# Nanobody design against a YecH family protein

The site on this target, a YecH family protein from Planctomycetota, posed a problem of mixed chemistry. One helix carried an aromatic ring between acidic side chains, with arginines at its end and more glutamates on nearby strands. A binder had to cover the hydrophobic surface while accommodating both kinds of charge.

Target sequence: MVHGHDVLTMMADAGRSYTRAELVAAIHERFGPEARFHTCSAEGMTAAQLVDFLESRRKFIEEGGKVRTERDRICGHGDG

Starting nanobody (VHH): EVQLVESGGGTVQPGGSLRLSCEVSGTTVDKIHAGWDRQAPGKQRELVATILRDGSAFYADSVKGRFAISRDKDKNTVYLEMNNLKPEDTAVYYCDVVEPGGWGGNKEPSWGQGTQVTVSS

This is the structural model for those sequences.
Amino acid sequence: MVHGHDVLTMMADAGRSYTRAELVAAIHERFGPEARFHTCSAEGMTAAQLVDFLESRRKFIEEGGKVRTERDRICGHGDG
Amino acid sequence: EVQLVESGGGTVQPGGSLRLSCEVSGTTVDKIHAGWDRQAPGKQRELVATILRDGSAFYADSVKGRFAISRDKDKNTVYLEMNNLKPEDTAVYYCDVVEPGGWGGNKEPSWGQGTQVTVSS
Repeated sequence: MVHGHDVLTMMADAGRSYTRAELVAAIHERFGPEARFHTCSAEGMTAAQLVDFLESRRKFIEEGGKVRTERDRICGHGDG
Repeated sequence: EVQLVESGGGTVQPGGSLRLSCEVSGTTVDKIHAGWDRQAPGKQRELVATILRDGSAFYADSVKGRFAISRDKDKNTVYLEMNNLKPEDTAVYYCDVVEPGGWGGNKEPSWGQGTQVTVSS
């Protein structure tokens, strides 16, 4: 099971912004299309569900219709 | 503009049940992510439950098996069924919605005033 933190880390390491489709595709490429994801509050998610969950918890920085994150923000997810 | 009105709170004894309602306007409940957070005095706000736009629901460990989140498209309302309530569930409960595709940016969420839940003997 892949932790949602690893997806946020992937985004931060890439140093770019993603559309939703690009992000789901990147997660599938990195972790496999059958991978399941979890956070402190959620288990058994697909990549698309994880993206929706992280969006619902406002974990992304919006930038021109795309999203990114930064490493400094990943470690402060006490609500997720 | 999305607006939220929470209701259904109250005072109950331990073991009691309540159903919270969140009436949503300005969007439709089947196109958004929705959830409930709570905040007790002197504590940090915490996630209670989330229902994603695809209908999948997720819960904090402290409420799993006791709470159920749902939505009703016809009434445009999000519900939180709370069973077997405990004193530690005492808090103000806030409904939250995030519209997909806007990526939920850094804009302030549309919180209502919240609804008080008090569990005491």

All structures and outcomes here were computed, and none was tested in the laboratory. Residues are numbered sequentially along each chain, not by an antibody scheme, and every swap was made in the binder.

In the starting model, the binder's CDR2 lay over target F53, and H33 in CDR1 hydrogen-bonded to target E55. Binder D37 and D96 formed salt bridges with target R57 and R58, respectively, while W103 in CDR3 rested among target T19, R20, V51, E62, G65 and V67. This design was the current lead when the rounds began.

Round 1. T50R+D54Y was predicted to bind much more weakly than the current lead. In CDR2, binder T50 had rested against target F53, while D54 only grazed target Q49. The variant could not be placed reliably on the target, so its contacts were unknown. A long, positive arginine may have fitted poorly in the space a threonine had filled, though the tyrosine could also have contributed.

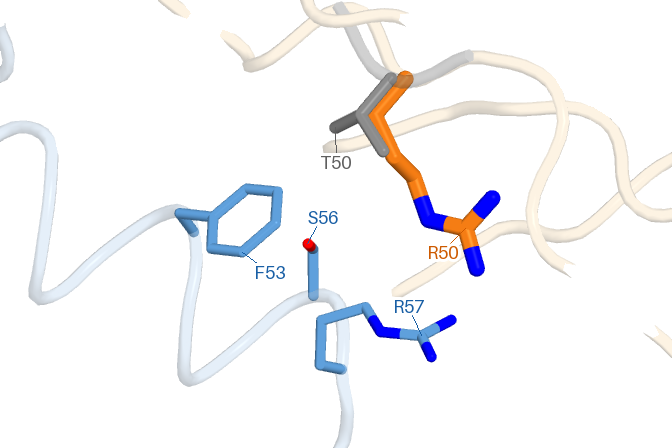
Binder swap T50R near target F53, S56 and R57, with the old side chain in gray, the new one in orange and target residues in blue. The close-ups each come from a single predicted structure, whose polar contacts are dashed; the discussion ignores those that don't recur across predictions.

Round 2. L52R+D54N was predicted to be severely damaging. Binder L52, also in CDR2, had lain against target D52 and F53, whereas D54 had little contact to lose. No dependable binding position emerged. Although arginine could in principle pair with target D52, the result suggested that leucine's nonpolar cover for the phenyl ring was worth more.

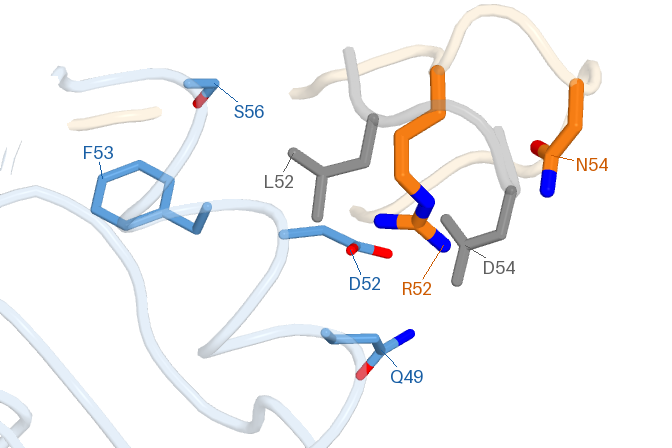
Binder swaps L52R+D54N with target Q49, D52, F53 and S56.

Round 3. F58V+D96N was predicted to be harmful. Binder F58 in CDR2 had covered target A42, M45 and F53, and D96 in CDR3 had paired with target R58. Valine offered less hydrophobic reach and asparagine carried no charge. Either loss might have mattered, and the modelled complex was too uncertain to tell them apart.

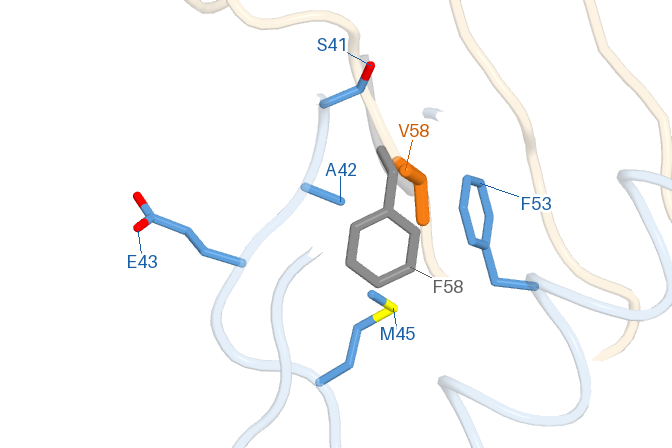
Binder swap F58V with target S41, A42, E43, M45 and F53.

Round 4. With T50Y+P109E, predicted binding was weaker. Binder T50 had touched target F53, and P109 in CDR3 had leaned on target R58. Tyrosine beside phenylalanine and glutamate beside arginine both look reasonable on paper, yet the variant had no trustworthy placement. Possibly position 50 lacked room for a ring, or CDR3 needed the rigidity of proline.

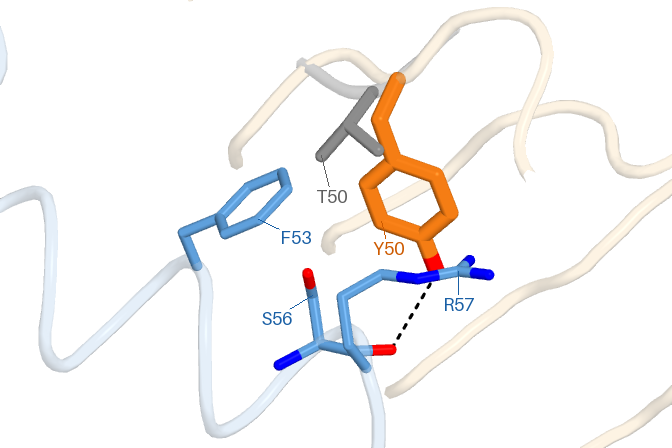
Binder swap T50Y with target F53, S56 and R57.

Round 5. D96T+P109L was predicted to bind more weakly. Both CDR3 positions had faced target R58, the aspartate through a salt bridge and the proline through close packing. The swaps removed the charge and loosened the backbone together, which may have unsettled that end of the interface. The new arrangement remained unresolved.

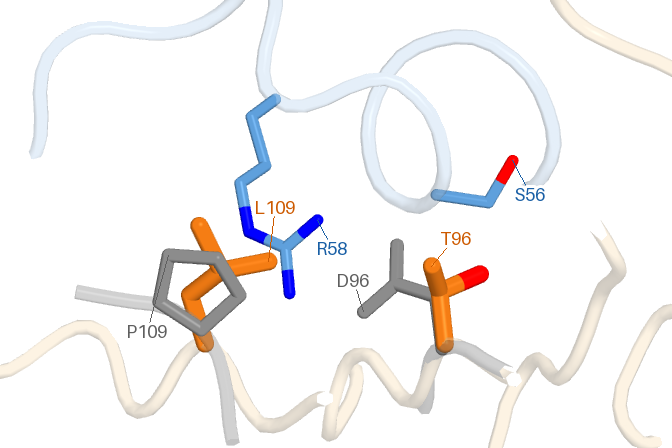
Binder swaps D96T+P109L near target S56 and R58, with the variant laid onto the earlier design's pose.

Round 6. D96S+N106Y was predicted to be damaging. Serine could not reproduce the salt bridge from binder D96 to target R58, and tyrosine added bulk in CDR3 where N106 had only brushed target F60 and I61. The binder's position was again uncertain. Because every swap at D96 had come with a partner, the aspartate's own importance was still open.

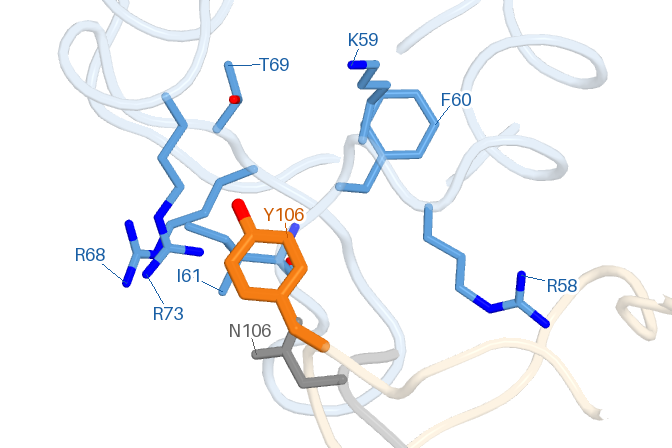
Binder swap N106Y near target R58, F60 and I61, with the variant laid onto the earlier design's pose.

Round 7. R53K+P100A was predicted to bind more tightly, and it became the current lead. Binder R53 in CDR2 had sat close to the like charge of target R20, whereas lysine made no persistent target contact. In CDR3, alanine skimmed target E55 just as proline had. Relief of repulsion or a freer loop could explain the gain, which came even though binder F58 lost contact with target F53 and binder P109 with target R58.

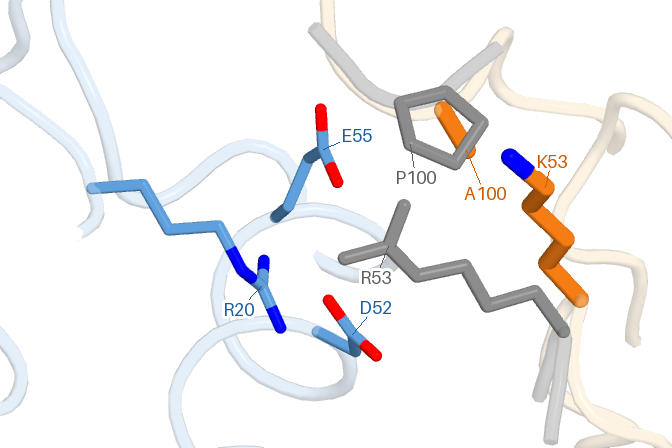
Binder swaps R53K+P100A with target R20, D52 and E55.

Round 8. D96F+S110N was predicted to be tolerated, with no clear change, so the current lead stayed. Phenylalanine gave up the salt bridge to target R58 and barely reached target S56 and R57, while position 110 lost its faint touch on target R58. Binder V97 also lost its backbone hydrogen bond to that arginine, and binder V98 drew away from target E55 and R58. The contacts did not explain the even result, but it indicated that the D96 salt bridge was dispensable in this variant.

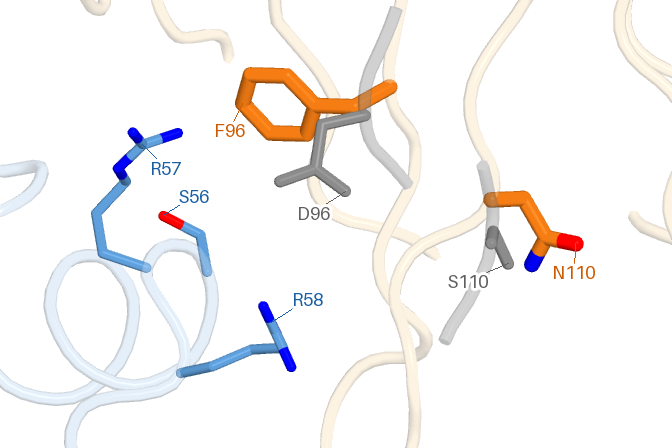
Binder swaps D96F+S110N with target S56, R57 and R58.

Round 9. A100P+K107G was predicted to bind far more weakly. The restored proline still only grazed target E55, and the contacts of binder F58 and P109 lost in round 7 returned. Glycine removed the salt bridge from binder K107, in CDR3, to target E62 and lay just within reach of target R58. Binder L52 also left target Q49, and binder W103 left target T19. Stiffening one part of CDR3 while loosening another may have distorted the loop.

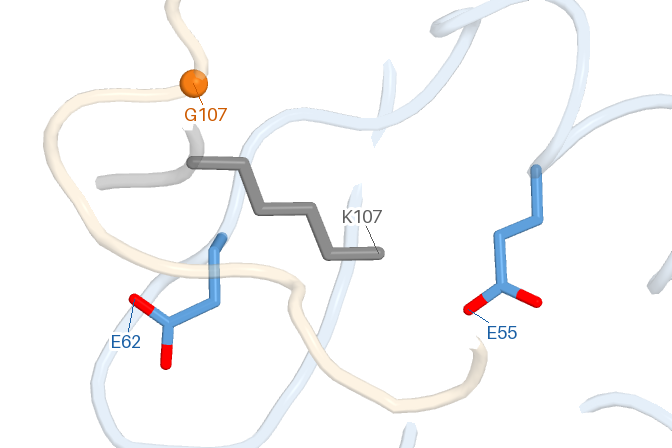
Binder swap K107G with target E55 and E62.

Round 10. L52S+S56L was predicted to be very harmful. In CDR2, binder L52 had covered target Q49, D52 and F53, and binder S56 had hydrogen-bonded to target Q49. The swaps put a small polar group at the packing position and a hydrocarbon at the hydrogen-bonding one. No reliable complex was obtained, consistent with round 2 in suggesting a need for nonpolar bulk at binder position 52.

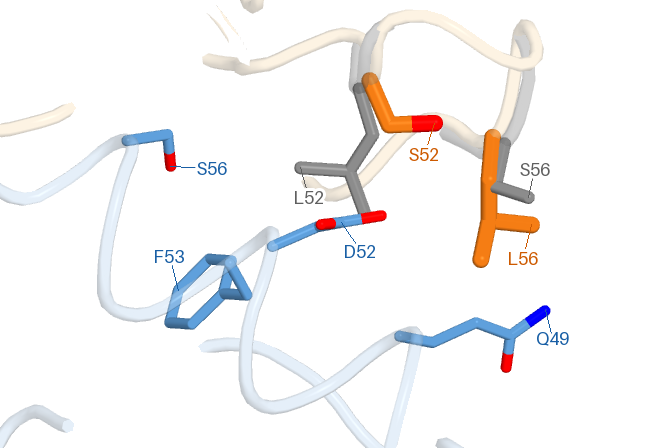
Binder swaps L52S+S56L with target Q49, D52, F53 and S56.

Round 11. S56K+G102I gave a design predicted to bind more weakly. Lysine kept only a glancing contact with target Q49, in place of serine's hydrogen bond. In CDR3, isoleucine traded glycine's light touch on target G65 for equally light ones on target E55 and E62. Binder F58 regained target F53, but binder T50 lost it and binder L52 slipped off target Q49. The cost may have come from this CDR2 rearrangement or from a branched residue next to binder W103.

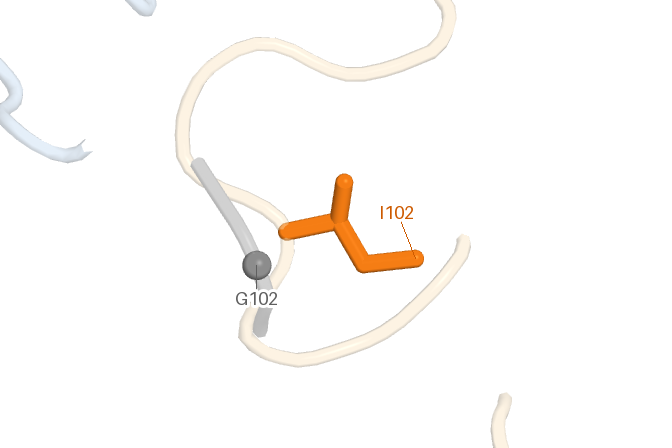
Binder swap G102I, with no target residue close enough to be drawn.

Round 12. V98D+G105N was predicted to be highly damaging. Binder V98 in CDR3 had nestled against target E55, S56 and R58. Aspartate formed a salt bridge with target R58 but brought its charge close to target E55. Further along the loop, asparagine met target G64 and hydrogen-bonded to the backbone of target G65, where glycine had scarcely touched the target. Binder W103 and N106 gained hydrogen bonds too, but binder D96 lost its salt bridge, and binder H33 and L52 lost packing against target E55 and F53, respectively. The new polar contacts apparently could not offset the repulsion and lost packing.

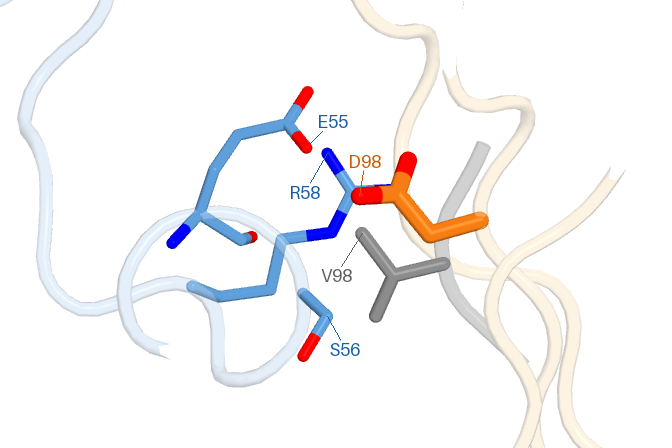
Binder swap V98D with target E55, S56 and R58.

Round 13. For T50E+L52G, the prediction was much weaker binding. Both CDR2 residues had contacted target F53, with the leucine also reaching target Q49 and D52. Glutamate placed a charge by the ring and glycine removed a side chain altogether, probably leaving the hydrophobic patch poorly covered. The variant could not be positioned with confidence.

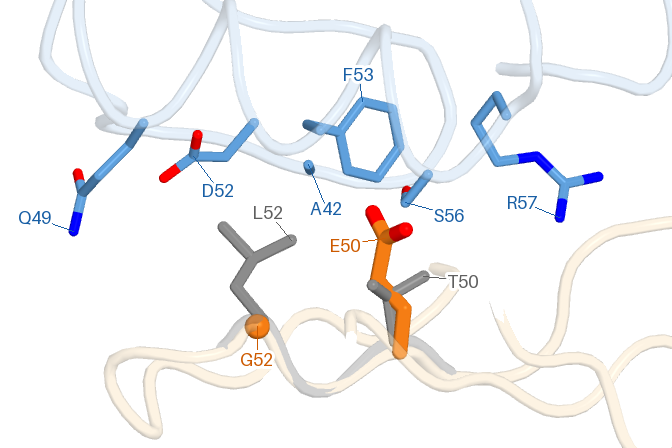
Binder swaps T50E+L52G near target Q49, D52 and F53, with the variant laid onto the earlier design's pose.

Round 14. A57T+K107R was predicted to be advantageous and was carried forward as the current lead. Binder position 57 in CDR2 had no lasting target contact before or after. Arginine at 107 had none either, so lysine's salt bridge to target E62 disappeared. Meanwhile, binder N106 gained a hydrogen bond to the backbone of target F60, and binder P109 returned to target R58. The benefit therefore seemed indirect, perhaps a better-seated CDR3, and could not be assigned to either swap. It also suggested that the lost salt bridge alone did not explain round 9.

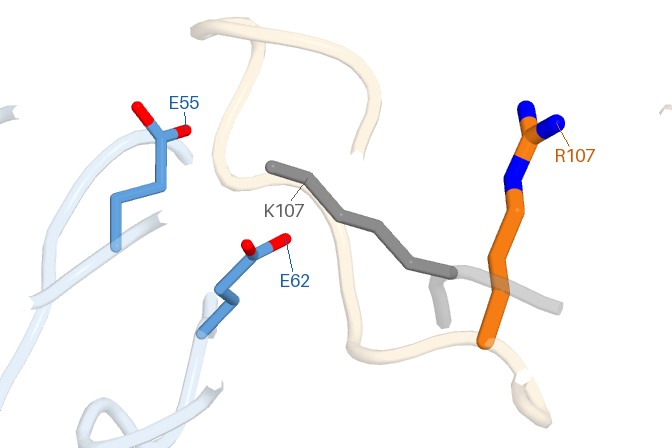
Binder swap K107R with target E55 and E62.

Round 15. A100Y+P109W was predicted to bind much more weakly. Tyrosine made only marginal contact with target R20, D52 and E55, and tryptophan lay against target R58 as proline had. Binder G101 lost its backbone hydrogen bond to target E55, and binder W103 came away from target E62. A close approach between binder D54 and target D52, both acidic, was relieved, but the large rings probably displaced CDR3 for little return.

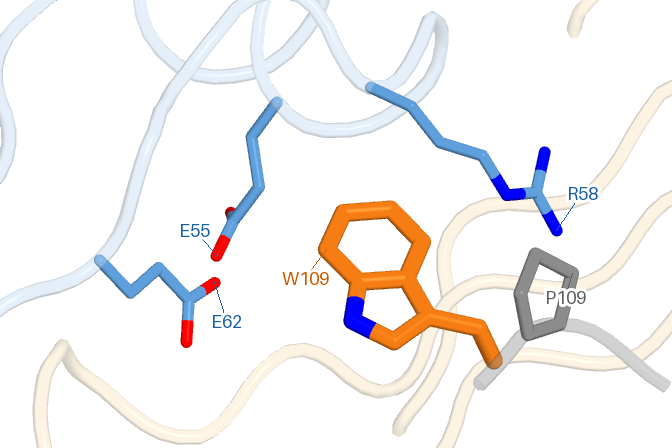
Binder swap P109W with target E55, R58 and E62, with the old binder laid onto the new pose.

Round 16. N106D+P109I was predicted to be strongly harmful. Binder N106 had hydrogen-bonded to the backbone of target F60 and E62 and rested against the latter, whereas aspartate held no stable contact. Isoleucine preserved the packing against target R58. Binder W103 lost its backbone hydrogen bond with target E63, and framework K64 its salt bridge with target E43. Aspartate lacks the amide's hydrogen-bond donor and may have been repelled by the glutamate, though the loss of proline could have shared the blame.

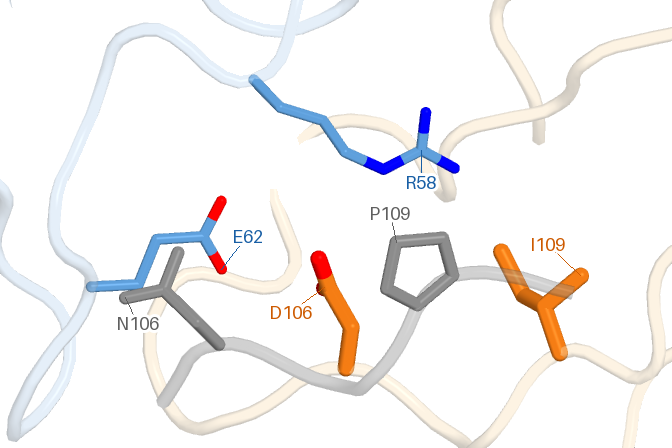
Binder swaps N106D+P109I with target R58 and E62, with the old binder laid onto the new pose.

The best design overall came from round 14 and carried R53K+A57T+P100A+K107R. It was predicted to bind far more tightly than the start, with a confidently modelled interface.

Final nanobody: EVQLVESGGGTVQPGGSLRLSCEVSGTTVDKIHAGWDRQAPGKQRELVATILKDGSTFYADSVKGRFAISRDKDKNTVYLEMNNLKPEDTAVYYCDVVEAGGWGGNREPSWGQGTQVTVSS

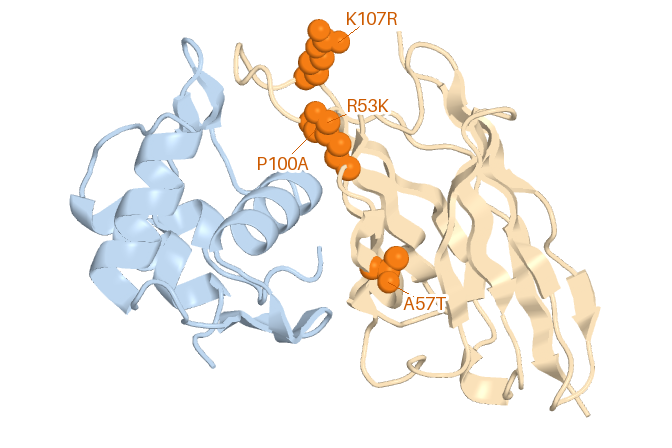
The whole final complex, with the target in pale blue, the binder in pale orange and side chains that differ from the start as orange spheres.

The predictions favored keeping the main contact residues and adjusting their surroundings, although paired swaps left individual contributions uncertain. Around target F53 and Q49, they favored a compact, uncharged residue at binder 50, leucine at 52 and a small hydrogen-bonding residue at 56, with phenylalanine at 58 covering target A42 and M45. In CDR3, they favored nonpolar V98 against the target helix, a small residue at 100, a neutral amide at 106 to meet the target backbone, and proline at 109 beside target R58. Binder H33, D37 and the extensively contacting W103 also carried the modelled interface but were never varied. Salt bridges from binder 96 and 107 appeared negotiable. The changes to avoid, by these predictions, were charge or lost packing beside target F53, acids facing target E55 or E62, and large rings at binder 100 and 109.